# Design review: a nanobody against a streptococcal DUF1828 protein

The starting design is a 120-residue nanobody (VHH) modelled against a DUF1828 domain-containing protein from Streptococcus, possibly just one domain of it. Every structure and binding effect here is a computational prediction, with no experimental measurement behind it.

Target sequence: MENKILYELPMFSALLSVSPEVEFKGRDVNITLRGYDDDDNFYIVILKFYGVFEFRKTYSHFANHGKAYDRVLEIINSDRLQQLKLNNRQLFNVLQNSSTPLRHFNLLLDSYDTYNIICSGFEVIDDGFG

Starting design: QVQLVESGGGLVQAGGSLRLSCAASGSISKILLMGWYRQAPGKQREVVATSYSELPPNYADSVKGRFTISRDNDKNTVDLQMNNLKPEDTADYYCRARIIDDDGDSYDYWGQGTQVTVSS

Modelled complex:
Amino acid sequence: MENKILYELPMFSALLSVSPEVEFKGRDVNITLRGYDDDDNFYIVILKFYGVFEFRKTYSHFANHGKAYDRVLEIINSDRLQQLKLNNRQLFNVLQNSSTPLRHFNLLLDSYDTYNIICSGFEVIDDGFG
Amino acid sequence: QVQLVESGGGLVQAGGSLRLSCAASGSISKILLMGWYRQAPGKQREVVATSYSELPPNYADSVKGRFTISRDNDKNTVDLQMNNLKPEDTADYYCRARIIDDDGDSYDYWGQGTQVTVSS
Repeated sequence: MENKILYELPMFSALLSVSPEVEFKGRDVNITLRGYDDDDNFYIVILKFYGVFEFRKTYSHFANHGKAYDRVLEIINSDRLQQLKLNNRQLFNVLQNSSTPLRHFNLLLDSYDTYNIICSGFEVIDDGFG
Repeated sequence: QVQLVESGGGLVQAGGSLRLSCAASGSISKILLMGWYRQAPGKQREVVATSYSELPPNYADSVKGRFTISRDNDKNTVDLQMNNLKPEDTADYYCRARIIDDDGDSYDYWGQGTQVTVSS
């Protein structure tokens, strides 16, 4: 039922100065966001996702998440993780019993994209004011 | 309806240590972020250290290796262990908490501050 809010952006995703920059570094993915809050303060945020098994970018025209915008969520009871388990139970069980089990993160950006990322972990670098 | 109270500030010689503590009380749903910020006279407020629930802590470059943030979610407290203090660390130190209410809205709360003075 409830998804876990892990992080909230310091800027509005509707006020990004440029499109989100997605950079793949081996099995890691960085999403860099540059934009403004409603007081014209400028922020740069780097969202770092480690050990990525699946990175899905979906245009968000069909999402209705009134309070979910501009947040990184962990999806509890992920349908996608369950599907991966069914597709390859042996590998999935090995990963989930490791020190870095797969997790499902969601990022919903207003006017841009929805990201769903299956990976081992998430880290943020920001300027501390958001 | 949420209050943050800082403690632990004071006067210390350079090279010394202090531990700041901040306790949140009141009608608290979920604390997303607790952090420490500082402001020296005539300067802008700057981040010192932040702790998002479930994420590694972040530190300003100027304090890495010397300061350690720790958070107790059961007590709704955040502490800042400050070691090897320098005169440049002299400032008012402020606690911040961002809290998510039952409707999913976020709100920022700030403490009144605690003064840290590091004498050479």

Numbering is sequential along each chain and follows no antibody scheme. The nanobody sits across both ends of the target sequence. CDR1 meets the target strand running from K4 to E8, and CDR2 bridges that strand and the one containing F122 and V124. Framework residues Y37, R45 and V47 lie against the target's tail at G128 and F129, while CDR3 reaches the tail and target E8, K67 and R71.

## E54D

Checked in silico, E54D looks like a wash. In CDR2, E54 forms a salt bridge with target K4 and rests against K4 and L6. The shorter aspartate keeps the bridge and the L6 contact, suggesting that either acid can serve this lysine. The starting design remains the running best.

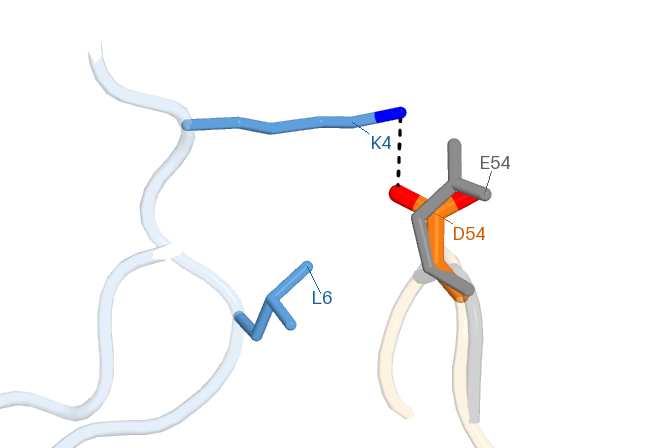
E54D beside target K4 and L6, with the old side chain gray, the new one orange and target residues blue. These views use one predicted model apiece and draw its polar contacts as dashes; the text counts only contacts that most of the models share.

## K30Y and N58M

Against the running best, K30Y with N58M likely wins on predicted binding. In CDR1, tyrosine keeps the lysine's hydrogen bond to the backbone of target I5 and adds packing against that residue. In CDR2, methionine trades the asparagine's backbone hydrogen bond with target V124 for nonpolar contact. Both cover hydrophobic side chains, a plausible source of the gain, though their shares cannot be separated. Both carry forward.

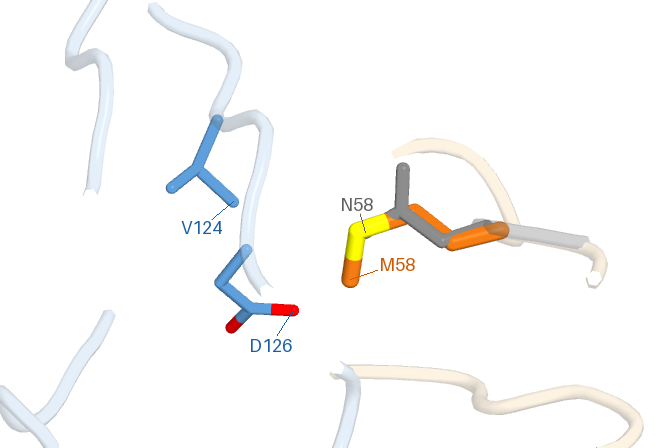
N58M beside target V124 and D126.

## Y52F

Y52F leaves the nanobody a weaker predicted binder. In CDR2, Y52 lies against target Y7 and hydrogen bonds to D126 and the G130 backbone. Phenylalanine keeps the ring contact but loses those bonds. The hydroxyl appears useful in this design, and tyrosine stays.

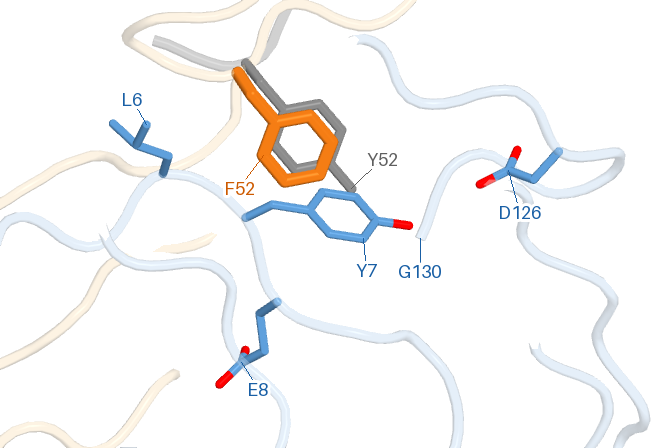
Y52F among target L6, Y7, E8, D126 and G130.

## Y30N, Y52W and L55V

Checked in silico, Y30N, Y52W and L55V together look like a large downgrade. N30 has no lasting contact where tyrosine held target I5, and binder I100 also loses its contact with I5. W52 still meets target Y7 but lacks the tyrosine's hydrogen bonds, while V55 in CDR2 stays against target F122. Uncovering I5 may be costly, but no single mutation can be blamed. The set is dropped.

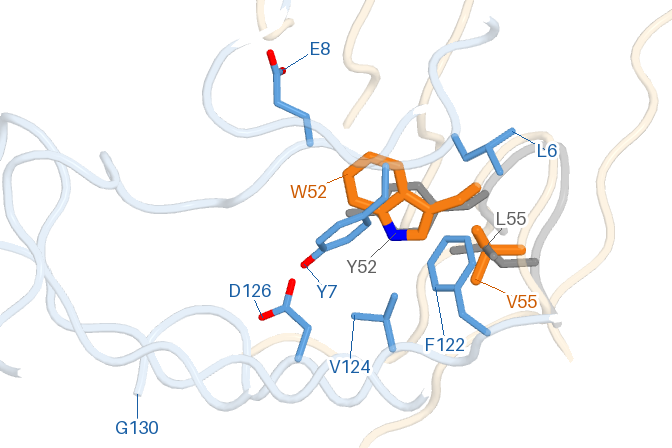
Y52W and L55V with target L6, Y7, E8, F122, V124, D126 and G130.

## M58Q

Against the running best, M58Q likely wins on modelled binding. Methionine offers only packing against target V124, whereas glutamine hydrogen bonds to both the side chain and backbone of target D126. Binder P56 also gains contact with target E123, and binder R96 bonds to the G130 backbone. A long, neutral polar side chain seems well suited to the junction of strand and tail. Q58 carries forward.

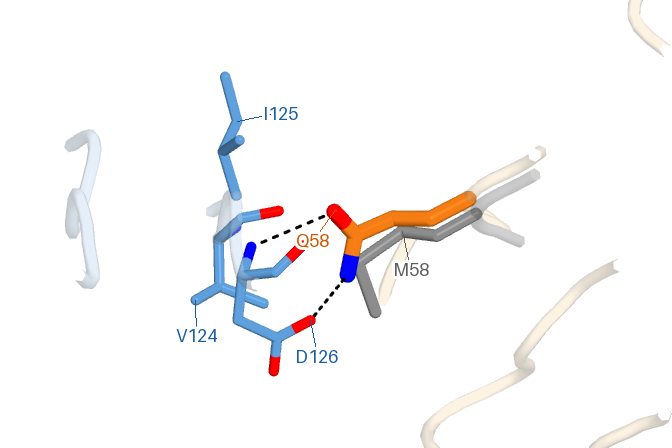
M58Q beside target V124, I125 and D126.

## Y30K, Y52S and D105G

Y30K, Y52S and D105G leave the nanobody a far weaker predicted binder. The complex cannot be modelled reliably, so the new contacts are unknown. The mutations remove the rings that cover target I5 and Y7, along with the CDR3 carboxylate that pairs with target K67. The starting design docks with K30, so that reversion alone seems an unlikely explanation. None is kept.

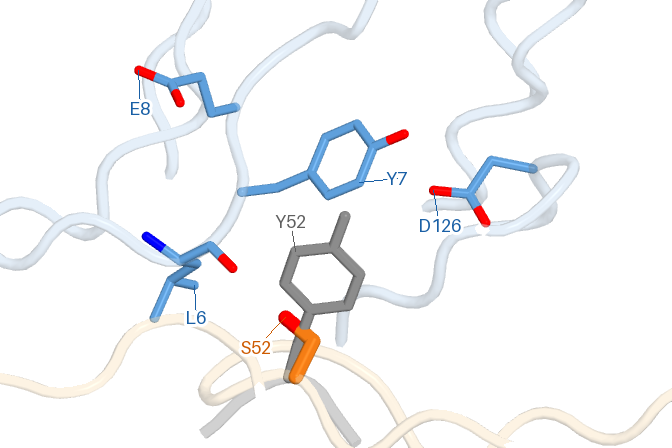
Y52S laid onto the earlier design's pose, near target L6, Y7, E8 and D126.

## Y52N

Checked in silico, Y52N looks like a severe downgrade. In the running best, Y52 now contributes packing against target Y7 without its earlier hydrogen bonds. With asparagine there, no dependable binding position emerges. Because this mutation stands alone, it suggests that aromatic bulk matters here and that a small polar group cannot replace it. Y52 stays.

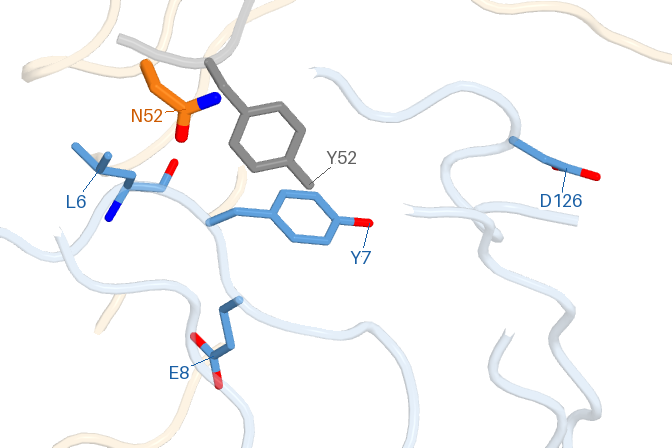
Y52N near target L6, Y7, E8 and D126.

## L32V and D105W

Against the running best, L32V with D105W likely loses heavily on predicted binding. L32 in CDR1 rests on target I5 and L6, and D105 forms the salt bridge with target K67. Valine has less reach, and tryptophan replaces a charge with a bulky ring. Either could be responsible, and the placement is too uncertain to read new contacts. Both are discarded.

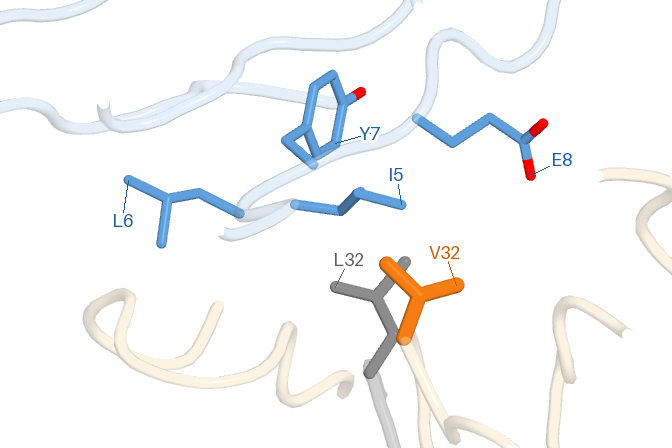
L32V near target I5, L6, Y7 and E8.

## G104Q

G104Q leaves the nanobody about as good a predicted binder as before. This CDR3 position hydrogen bonds to target R71 through its own backbone, so glutamine preserves the bond. It adds contact with target K67, as does the backbone of binder D103. The contacts do not explain why these additions bring no clear gain. Glycine is retained.

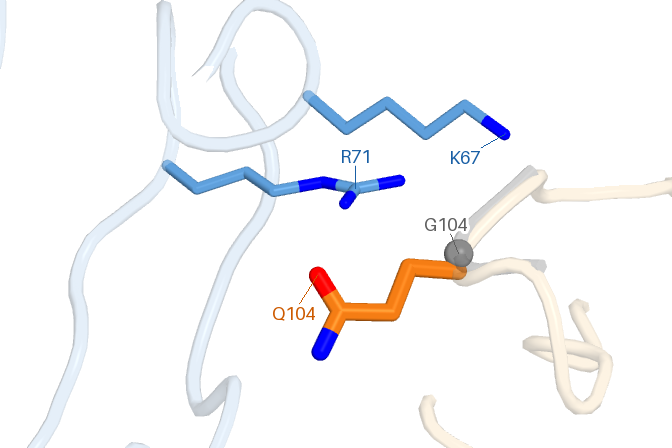
G104Q beside target K67 and R71.

## I100P

Checked in silico, I100P looks like a major downgrade. Proline still touches target I5, as the CDR3 isoleucine does, but the wider interface rearranges. Binder Y30 stops packing against I5, and binder Y37 loses its hold on target G128 and F129. New contacts from binder L32 to target E8, and from binder T50 and Q58 to F129, evidently do not compensate. Proline's constrained backbone may reshape the loop. I100 stays.

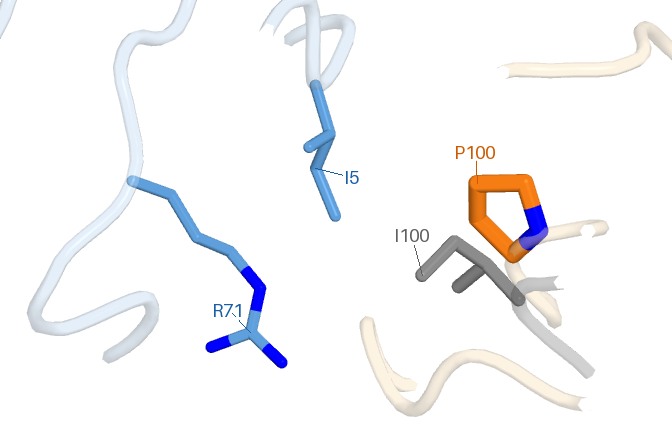
I100P with target I5 and R71.

## Y30E, E54G and G104D

Against the running best, Y30E, E54G and G104D likely lose by a wide margin on modelled binding. E30 only grazes target I5, and G54 gives up the salt bridge and packing with target K4. D104 keeps the backbone bond to target R71 and touches K67, while binder Q58 gains contact with target I125. Losing hold of adjacent strand residues plausibly outweighs these additions. The set is dropped.

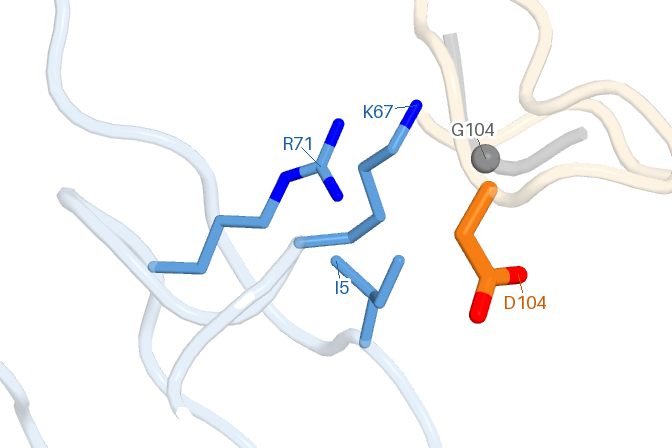
G104D with target I5, K67 and R71.

## P56L and R98N

P56L with R98N leaves the nanobody a much weaker predicted binder. In CDR2, leucine retains little of the proline's contact with target E123. In CDR3, R98 links strand and tail through a salt bridge with target E8 and a hydrogen bond to the G130 backbone. The short, neutral asparagine hardly reaches E8. Binder R96 also loses its bonds to target G128 and G130, although binder V47 gains contact with G128. A loosened tail is a reasonable explanation, but neither mutation is isolated, and neither is kept.

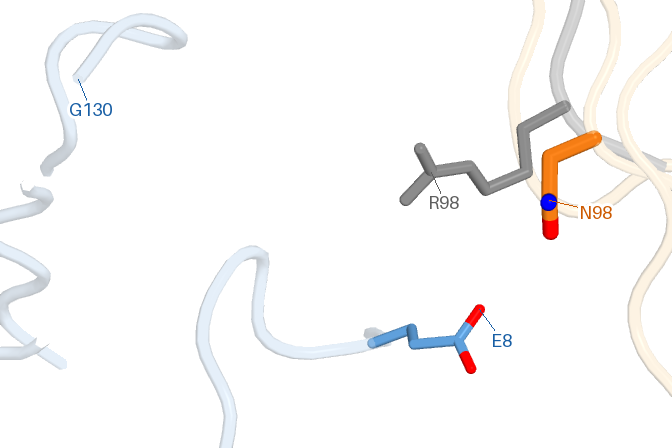
R98N beside target E8 and G130.

## T50I, L55F and R98L

Checked in silico, T50I, L55F and R98L look like a steep downgrade. In CDR2, T50 only brushes target G128, whereas isoleucine settles against F129, and F55 extends the leucine's F122 contact to target Y7 and V124. L98, however, holds neither target E8 nor G130. The pose shifts: binder Q58 meets target F129, but binder Y30 and E54 lose packing with target I5 and K4, and binder Y37 loses its bond to G128. Added hydrophobic contact apparently cannot offset these losses. All three are discarded.

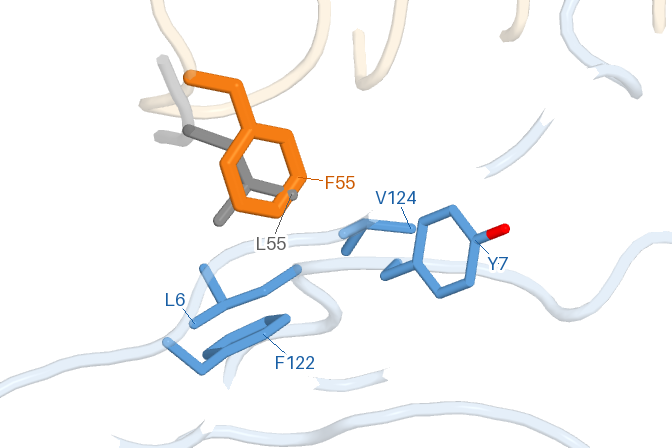
L55F among target L6, Y7, F122 and V124.

## I31V, Y52W and E54D

Against the running best, I31V, Y52W and E54D likely win on predicted binding. Position 31 in CDR1 has no persistent target contact with either side chain. W52 spans target Y7 and E8, and D54 keeps the K4 salt bridge while giving up packing there. Binder L32 gains contact with target E8, and binder S53 now rests against target L6 and bonds to its backbone.

Closer seating along the strand may explain the gain. E54D alone was a wash and Y52W appeared in a losing set, both on earlier backgrounds, so the credit belongs to the combination. All three carry forward.

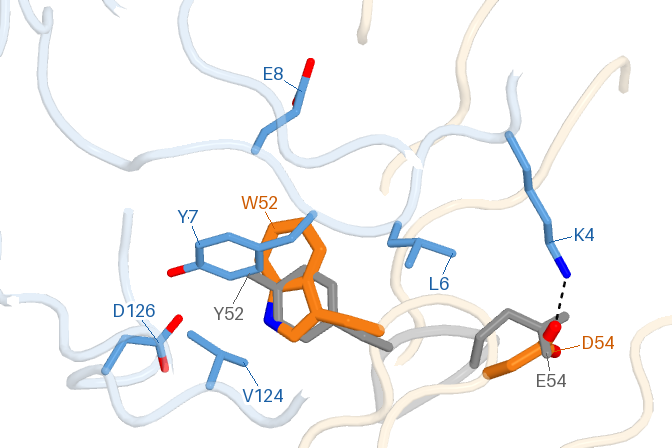
Y52W and E54D with target K4, L6, Y7, E8, V124 and D126.

## L32F, I100L and S106P

L32F, I100L and S106P leave the nanobody a far weaker predicted binder, with no trustworthy docked arrangement. L32 and I100 both meet target I5, and S106 in CDR3 hydrogen bonds to target E8. The first two mutations change the shapes presented to the strand, while proline removes a hydroxyl and constrains the loop. Their effects cannot be separated, and none is kept.

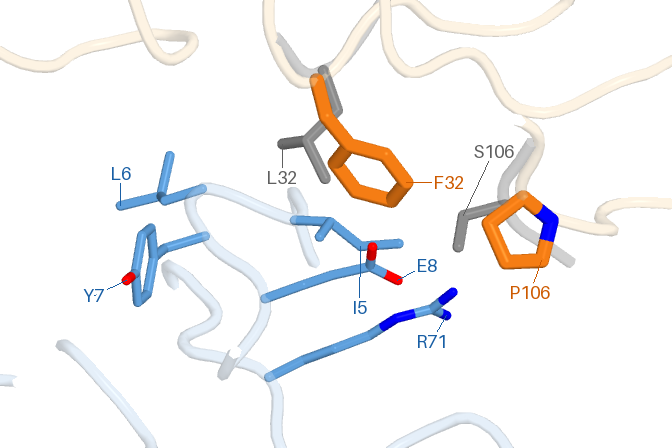
L32F and S106P laid onto the earlier design's pose, near target I5, L6, Y7, E8 and R71.

## L55F, R98N and S106A

Checked in silico, L55F, R98N and S106A look like a large downgrade, and the binding position is unresolved. Phenylalanine enlarges the residue lying against target L6 and F122. The other mutations remove the arginine and hydroxyl that engage target E8. Leaving that carboxylate without its polar partners is a plausible cause, though F55 could also contribute. The running best stands.

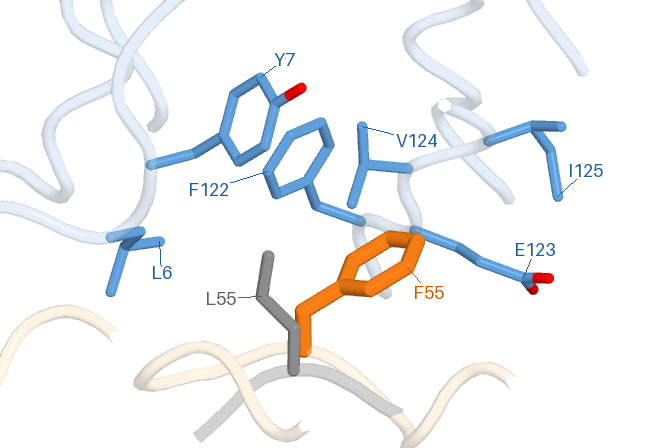
L55F laid onto the earlier design's pose, near target L6, Y7, F122, E123, V124 and I125.

## The resulting design

The best design overall carries K30Y, I31V, Y52W, E54D and N58Q. It is predicted to bind far better than the start, with a confidently modelled interface.

Final sequence: QVQLVESGGGLVQAGGSLRLSCAASGSISYVLLMGWYRQAPGKQREVVATSWSDLPPQYADSVKGRFTISRDNDKNTVDLQMNNLKPEDTADYYCRARIIDDDGDSYDYWGQGTQVTVSS

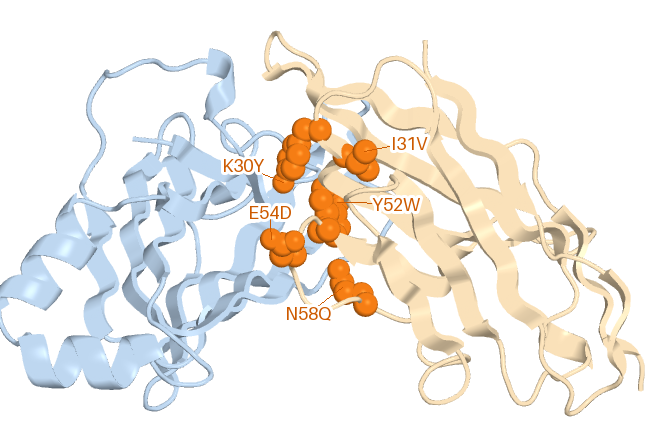
The whole final complex, with the target pale blue, the binder pale orange and side chains that differ from the start shown as orange spheres.

## What this target wants

The predictions favor close coverage of the target strand from K4 to E8. Binder Y30, L32 and I100 gather around I5, S53 bonds to the L6 backbone, and an acid at position 54 pairs with K4. Position 52 favors a large aromatic against target Y7: tyrosine over phenylalanine where its hydroxyl has partners, and tryptophan in the best combination.

Along the other strand, binder L55 and P56 cover target F122 and E123, while glutamine at 58 supplies hydrogen bonds to V124 and D126. Binder Y37, V47 and R96 hold the tail. The preferred designs also keep R98 and S106 on target E8 and D105 on target K67, though these binder positions were only changed alongside others. Position 104 reaches target R71 through its backbone and tolerates glutamine.

The clearest things to avoid, according to the predictions, are a small polar residue at 52 and proline at 100. Combinations that strip the ring from position 30 or replace R98 also fare consistently poorly, even when they add contacts elsewhere.